Interviewer: The target is a KTSC domain-containing protein from Bacillales: MNMVSVTSSKLVNVGFDPSAMILRIEFKDGVYEYFGVPERIYNELMEADSKGIYFKRYIKDRYRFVRV

The starting minibinder is: SARELLKKRVEAPGGKIKLAVVYLDPDKKKILIAAYVWPKNADPSDVAPNLEFFEKDVDDEESIKEILSKYGVTEEEFKEVIKKAKEILASQ

The predicted pose of the binder on its target:
């Protein structure tokens, strides 16, 4: 999947695979893939003024994930 | 770190759409399966899937095969998944 560089204190790159509903987030400490993520959540994350706050509020602890 | 081995999307009998994403966790020697099922006639862009996770020992090939067969994974694809997993483990 294509990764997009973002401006954030915690997030470095973000990508989304709509065919598999996988949100991939590169943090400074590693890369994580979140499963079952609606494309709307990806779009809202990318539009958010603070992506770190959005992630903590709407993504963290809401989706199963693996570290890749 | 987990390594993706397979991503398989199929239209199942009855018009359901199914998706399996398969990883190896080489540290735990486990196969991880994220398994998505949409109901009949659901648009995946509009309807959330039923999502299950399976964690199976790499050596439990029969259980892995049984799960993946429900997602349209052929015998040949299954053998390739197991082969890739074992190659990664052997390279450690």
């Amino acid at each position: 999947m294509n990764m997009v560089s973002v401006t954030s204190s915690k997030l470095v790159n973000v990508g989304f695979d709509p065919s598999a509903m996988i949100l991939r987030i590169e943090f400074k400490d590693g890369v994580y893939e979140y499963f079952g993520v609606p494309e709307r959540i990806y779009n809202e994350l990318m539009e958010a003024d603070s992506k770190g706050i959005y992630f903590k509020r709407y993504i963290k602890d809401r989706y199963r994930f693996v570290r890749v | 770190s987990a390594r993706e081995l397979l991503k398989k999307r199929v239209e199942a009998p009855g018009g359901k759409i199914k998706l399996a994403v398969v990883y190896l966790d080489p540290d735990k020697k486990k196969i991880l399966i994220a398994a998505y099922v949409w109901p009949k006639n659901a648009d995946p862009s509009d309807v959330a899937p039923n999502l299950e996770f399976f964690e199976k020992d790499v050596d439990d090939e029969e259980s892995i095969k049984e799960i993946l067969s429900k997602y349209g994974v052929t015998e040949e694809e299954f053998k390739e998944v197991i082969k890739k997993a074992k190659e990664i483990l052997a390279s450690q």

Designer: All structures and binding effects here are computed, not measured.

Interviewer: What does A2E/Y23W do to the binder?

Designer: Ala2 touches target Val66 and pairs with Arg67's backbone; binder Tyr23 hydrogen-bonds to target Glu33 and lies against Phe35, Val66 and Val68. Predicted binding is essentially unchanged, so the start remains the current lead. Glu2 has no stable partner and Trp23 keeps only target Phe35. The contacts don't explain this tolerance.

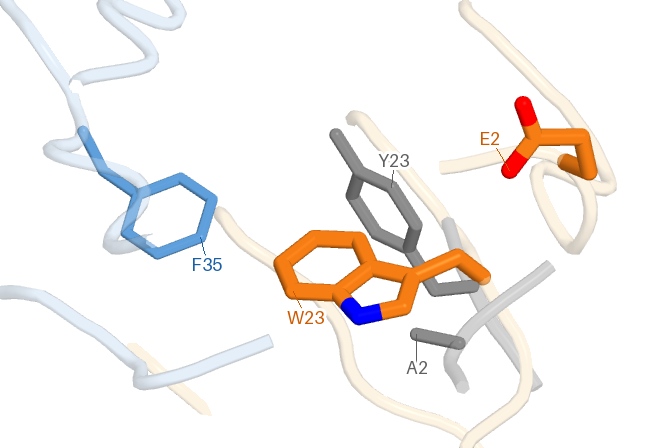
A2E/Y23W near target Phe35, with old side chains gray, new ones orange and target residues blue. These views use one predicted model apiece and draw its polar contacts as dashes; the text goes by what most predictions agree on, which may be fewer bonds.

Interviewer: And A2L/F53E?

Designer: Besides Ala2, this replaces Phe53, which rests on target Phe35 and Arg64. Predicted affinity decreases. Leu2 touches target Val66 and Val68 without the backbone bond; Glu53 forms a salt bridge with target Arg64 but leaves Phe35. Either loss could matter.

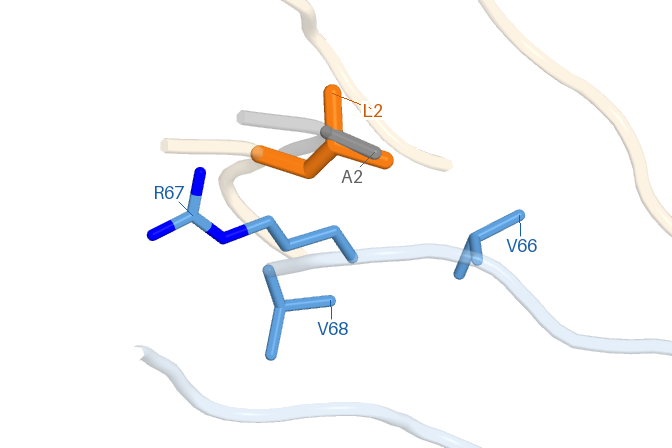
A2L beside target Val66, Arg67 and Val68.

Interviewer: How about Y23V/A34P?

Designer: Tyr23 and Ala34 both touch target Phe35. This mutant outperforms the start in silico and becomes the current lead. Pro34 keeps that contact, while Val23 only grazes target Ile22. Proline might stiffen the binder, but neither mutation is tested alone.

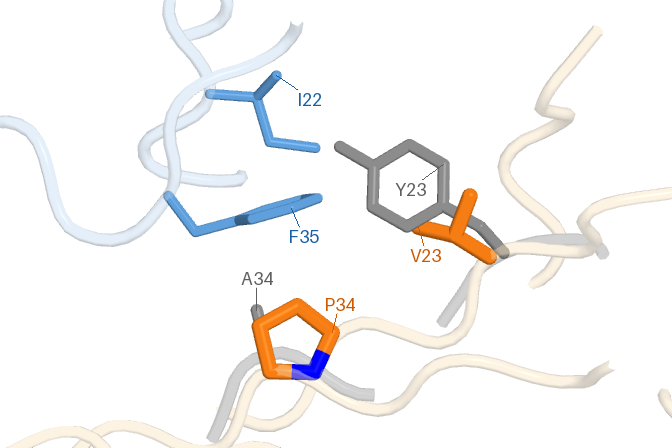
Y23V/A34P with target Ile22 and Phe35.

Interviewer: What about S45E/A48P?

Designer: In this binder loop, Ser45 makes backbone hydrogen bonds with target Glu39 and Arg40, and Ala48 touches target Pro38. Predicted binding is greatly reduced. Both positions disengage, and binder Asp46 loses target Arg40, suggesting a distorted loop.

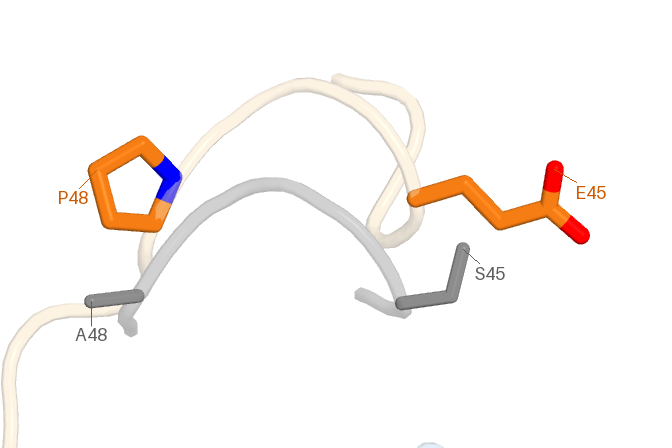
S45E/A48P, with no target residue close enough to draw.

Interviewer: And E66K/E77D?

Designer: Both glutamates sit in binder helices, without lasting target contacts. The pair is predicted to be very damaging. The replacements have none either, so direct contacts offer no explanation.

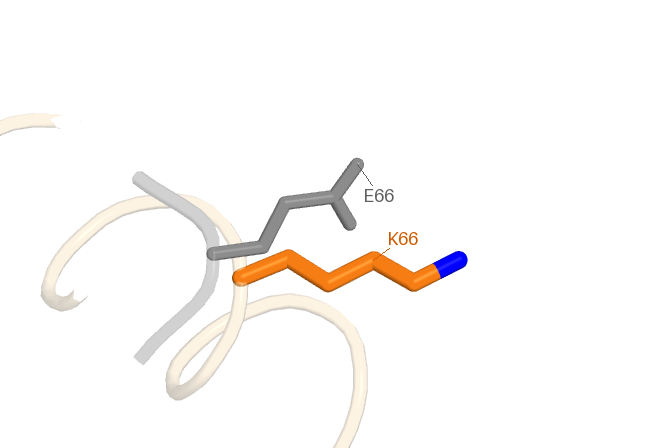
E66K, with no target residue in range.

Interviewer: What if the pair is E4R/E66K?

Designer: Glu4, on the binder's first strand, sits near the like-charged target Asp17. The mutant underperforms in silico, although Arg4 bridges to target Asp17 and Glu33. It also approaches the target's positive Arg24, and hydrogen bonds elsewhere disappear. Binder Lys66, shared with the previous mutant, may contribute.

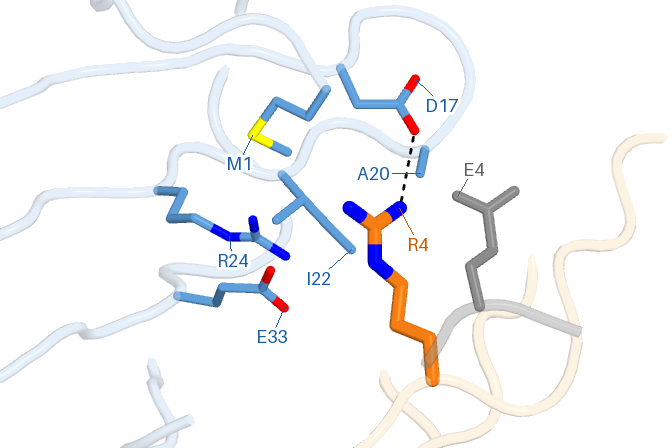
E4R amid target Asp17, Ile22, Arg24 and Glu33.

Interviewer: How does A2E/L51F fare?

Designer: Ala2 now touches target Val68, and Leu51 meets target Arg64. Predicted binding is reduced. Phe51 keeps that partner, but Glu2 loses its own, perhaps because a charge suits valine poorly. Some binder loop contacts also vanish.

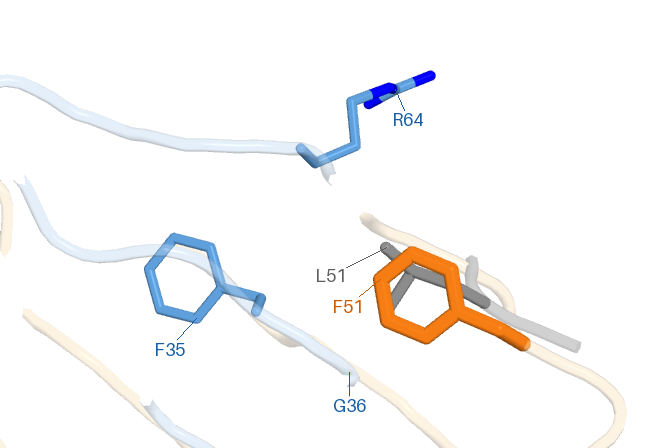
L51F near target Phe35, Gly36 and Arg64.

Interviewer: And E4R/V23Y?

Designer: Glu4 still lies near target Asp17, and Val23 brushes target Ile22. Predicted affinity increases greatly, making this the current lead. Arg4 forms a salt bridge with target Glu33, despite nearby Arg24. The restored Tyr23 hydrogen-bonds to that same glutamate and covers target Phe35, Val66 and Val68, while binder Ala2 regains its backbone bond. Matching charges and burying hydrophobic surface plausibly both help, though their shares are unknown.

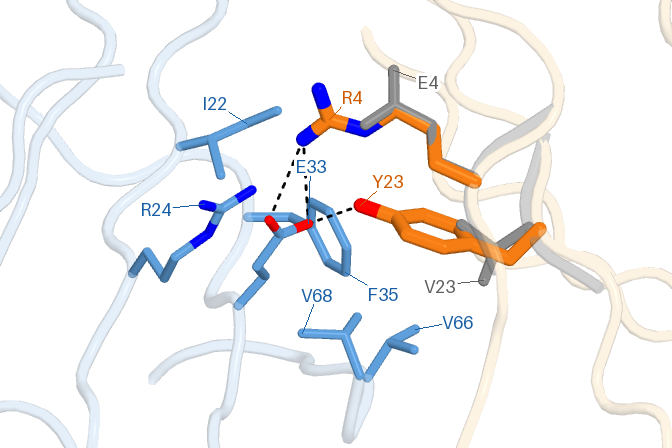
E4R/V23Y with target Arg24, Glu33, Phe35, Val66 and Val68.

Interviewer: What does Y23K/L32F do?

Designer: Tyr23 has those contacts, and Leu32, on the neighboring strand, touches target Val66. The mutations are predicted to weaken binding sharply. Lys23 pairs with target Glu33 in place of binder Arg4, but nears target Arg24, and Phe32 finds no steady partner. Uncovering the hydrophobic patch probably hurts.

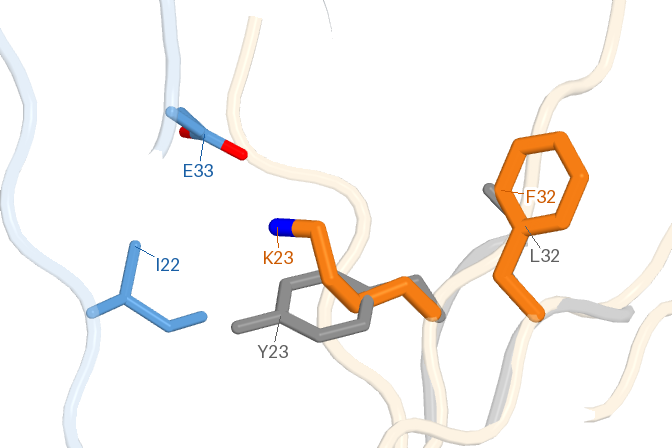
Y23K/L32F with target Ile22 and Glu33.

Interviewer: How about S1I/R4N?

Designer: Ser1 hydrogen-bonds to target Arg67 and touches Val68; binder Arg4 holds its salt bridge. Predicted affinity decreases steeply. Ile1 keeps only the valine contact, and the shorter, neutral Asn4 disengages. The missing polar links are a likely cause.

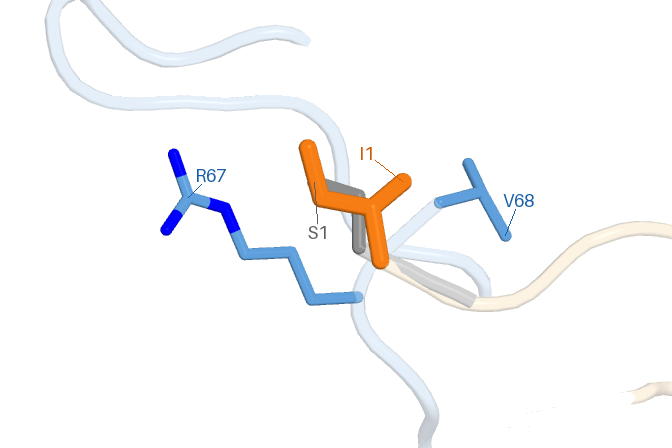
S1I beside target Arg67 and Val68.

Interviewer: And R4I/L19K?

Designer: Arg4 pairs with target Glu33, and Leu19, on the second strand, sits against target Ala20. This mutant underperforms badly in silico. Its placement on the target is too uncertain to describe contacts. Removing a paired charge and putting another at a nonpolar contact could both be costly.

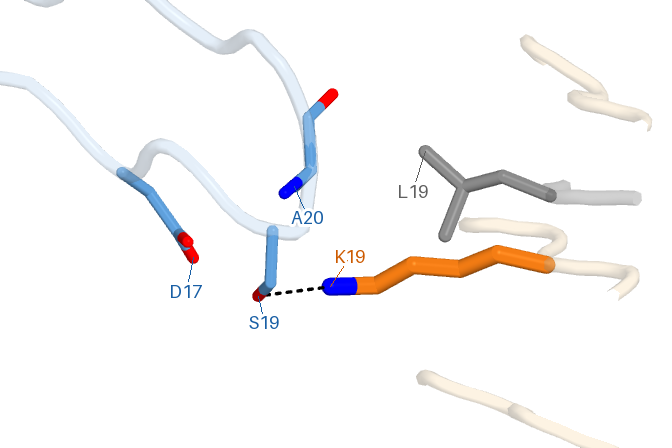
L19K near target Asp17, Ser19 and Ala20.

Interviewer: What happens with R9S/P44H?

Designer: Arg9 hydrogen-bonds to target Ser19's backbone, and Pro44's backbone bonds to target Glu39. Predicted binding is reduced. His44 keeps its bond and reaches target Met21, which binder Val47 leaves. Ser9 loses the bond to target Ser19, possibly for lack of reach.

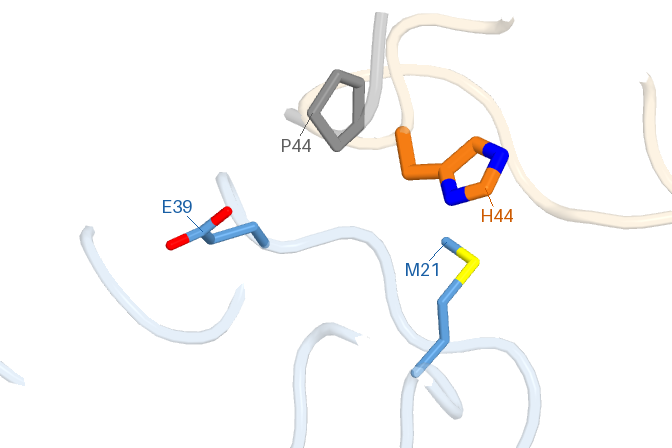
P44H with target Met21 and Glu39.

Interviewer: And with R9W/F53M?

Designer: Arg9 has that bond, while Phe53, on the fourth strand, spans target Phe35, Arg64 and Val66. The pair is predicted to be highly damaging. Trp9 merely skims target Ser19, and Met53 gives up target Val66. The lost hydrogen bond, the lost ring or both may be responsible.

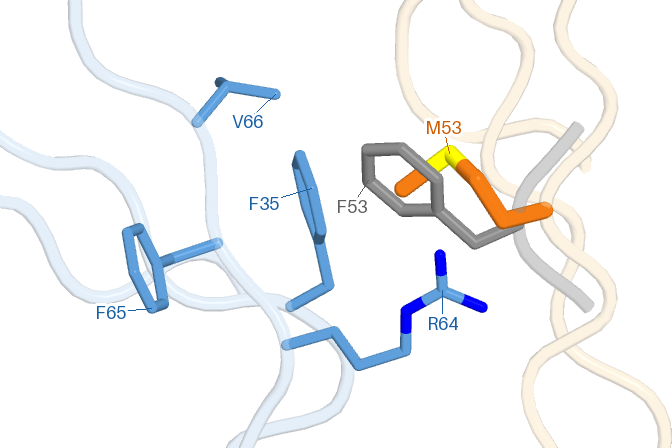
F53M among target Phe35, Arg64, Phe65 and Val66.

Interviewer: What about S1Y/S45V?

Designer: Ser1 contacts target Arg67 and Val68, and Ser45's backbone bonds to target Arg40. Predicted affinity decreases greatly. Yet Tyr1 and Val45 preserve those contacts and add others, leaving the drop unexplained.

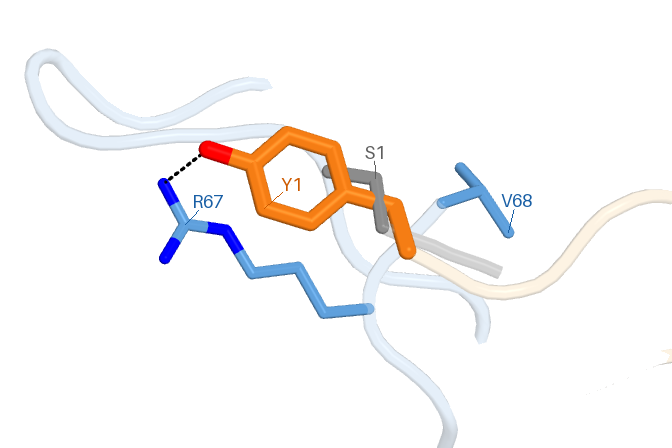
S1Y beside target Arg67 and Val68.

Interviewer: How does P34Y/D43S compare?

Designer: Pro34 touches target Phe35, while binder Asp43 has no regular partner. The mutations are predicted to be tolerated, with no clear gain, so the current lead stays. Ser43 remains unengaged. Tyr34 adds target Arg64, Phe65 and Val66, but binder Phe53 loses target Phe35 and Val66. The two rings may compete for one surface.

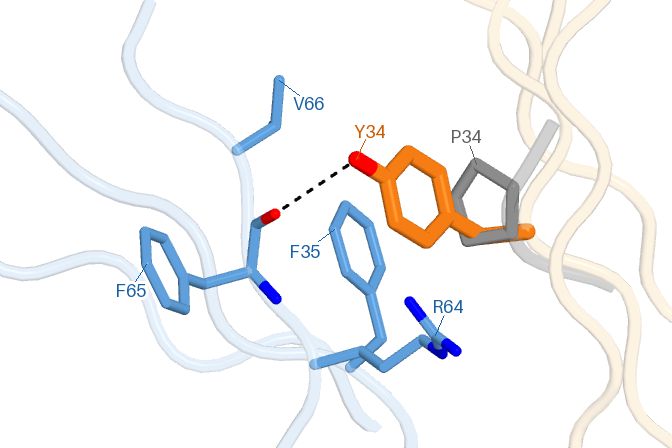
P34Y against target Phe35, Arg64, Phe65 and Val66.

Interviewer: And A2I/F53E?

Designer: Ala2 pairs with target Arg67's backbone, and Phe53 covers target Phe35, Arg64 and Val66. Predicted binding is much reduced. Ile2 trades the backbone bond for target Val66 and Val68, and Glu53 retains only target Arg64, with a salt bridge. As with A2L/F53E, the new contacts apparently cannot repay the losses.

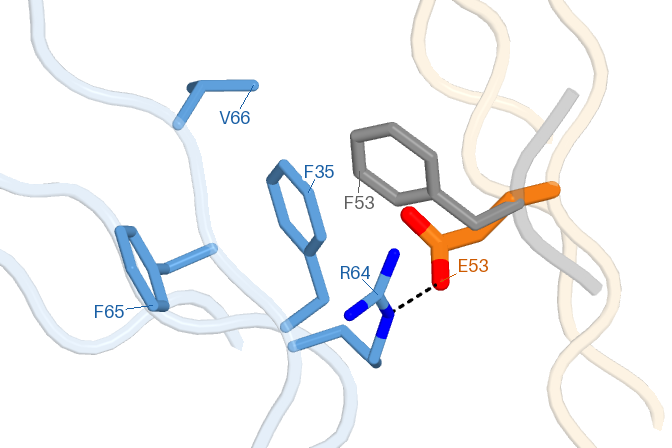
F53E near target Phe35, Arg64, Phe65 and Val66.

Interviewer: Which design is best overall?

Designer: The start plus E4R/A34P, with Tyr23 restored, which far outperforms the original in silico: SARRLLKKRVEAPGGKIKLAVVYLDPDKKKILIPAYVWPKNADPSDVAPNLEFFEKDVDDEESIKEILSKYGVTEEEFKEVIKKAKEILASQ

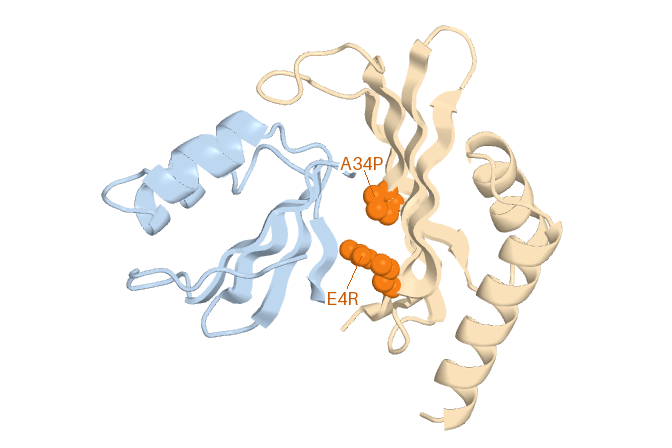
The final complex, target pale blue and binder pale orange, with the side chains changed by E4R/A34P as orange spheres.

Interviewer: What does this target want from a binder?

Designer: The predictions favor hydrophobic cover over target Phe35, Val66 and Val68, supplied by aromatic Tyr23 and Phe53 with Leu32, Pro34 and Leu51. Binder position 34 also appears to accept tyrosine. Around target Ala20 and Met21, they favor nonpolar or aromatic side chains, such as binder Leu19, Tyr36 and Trp38.

Polar links complete the modelled interface. Binder Arg4 and Tyr23 meet target Glu33, binder Lys7 meets target Asp17, and the long binder Arg9 reaches target Ser19. The binder's small Ser1 and Ala2 hydrogen-bond to target Arg67, and its loop from Pro44 to Asp46 holds target Glu39 and Arg40.

The predictions disfavor glutamate at binder position 53, lysine at 19, 23 or 66, bulky residues at 1, and replacing Arg4, Arg9 or Ser45. Because the mutations come in pairs, each single-position preference is an inference.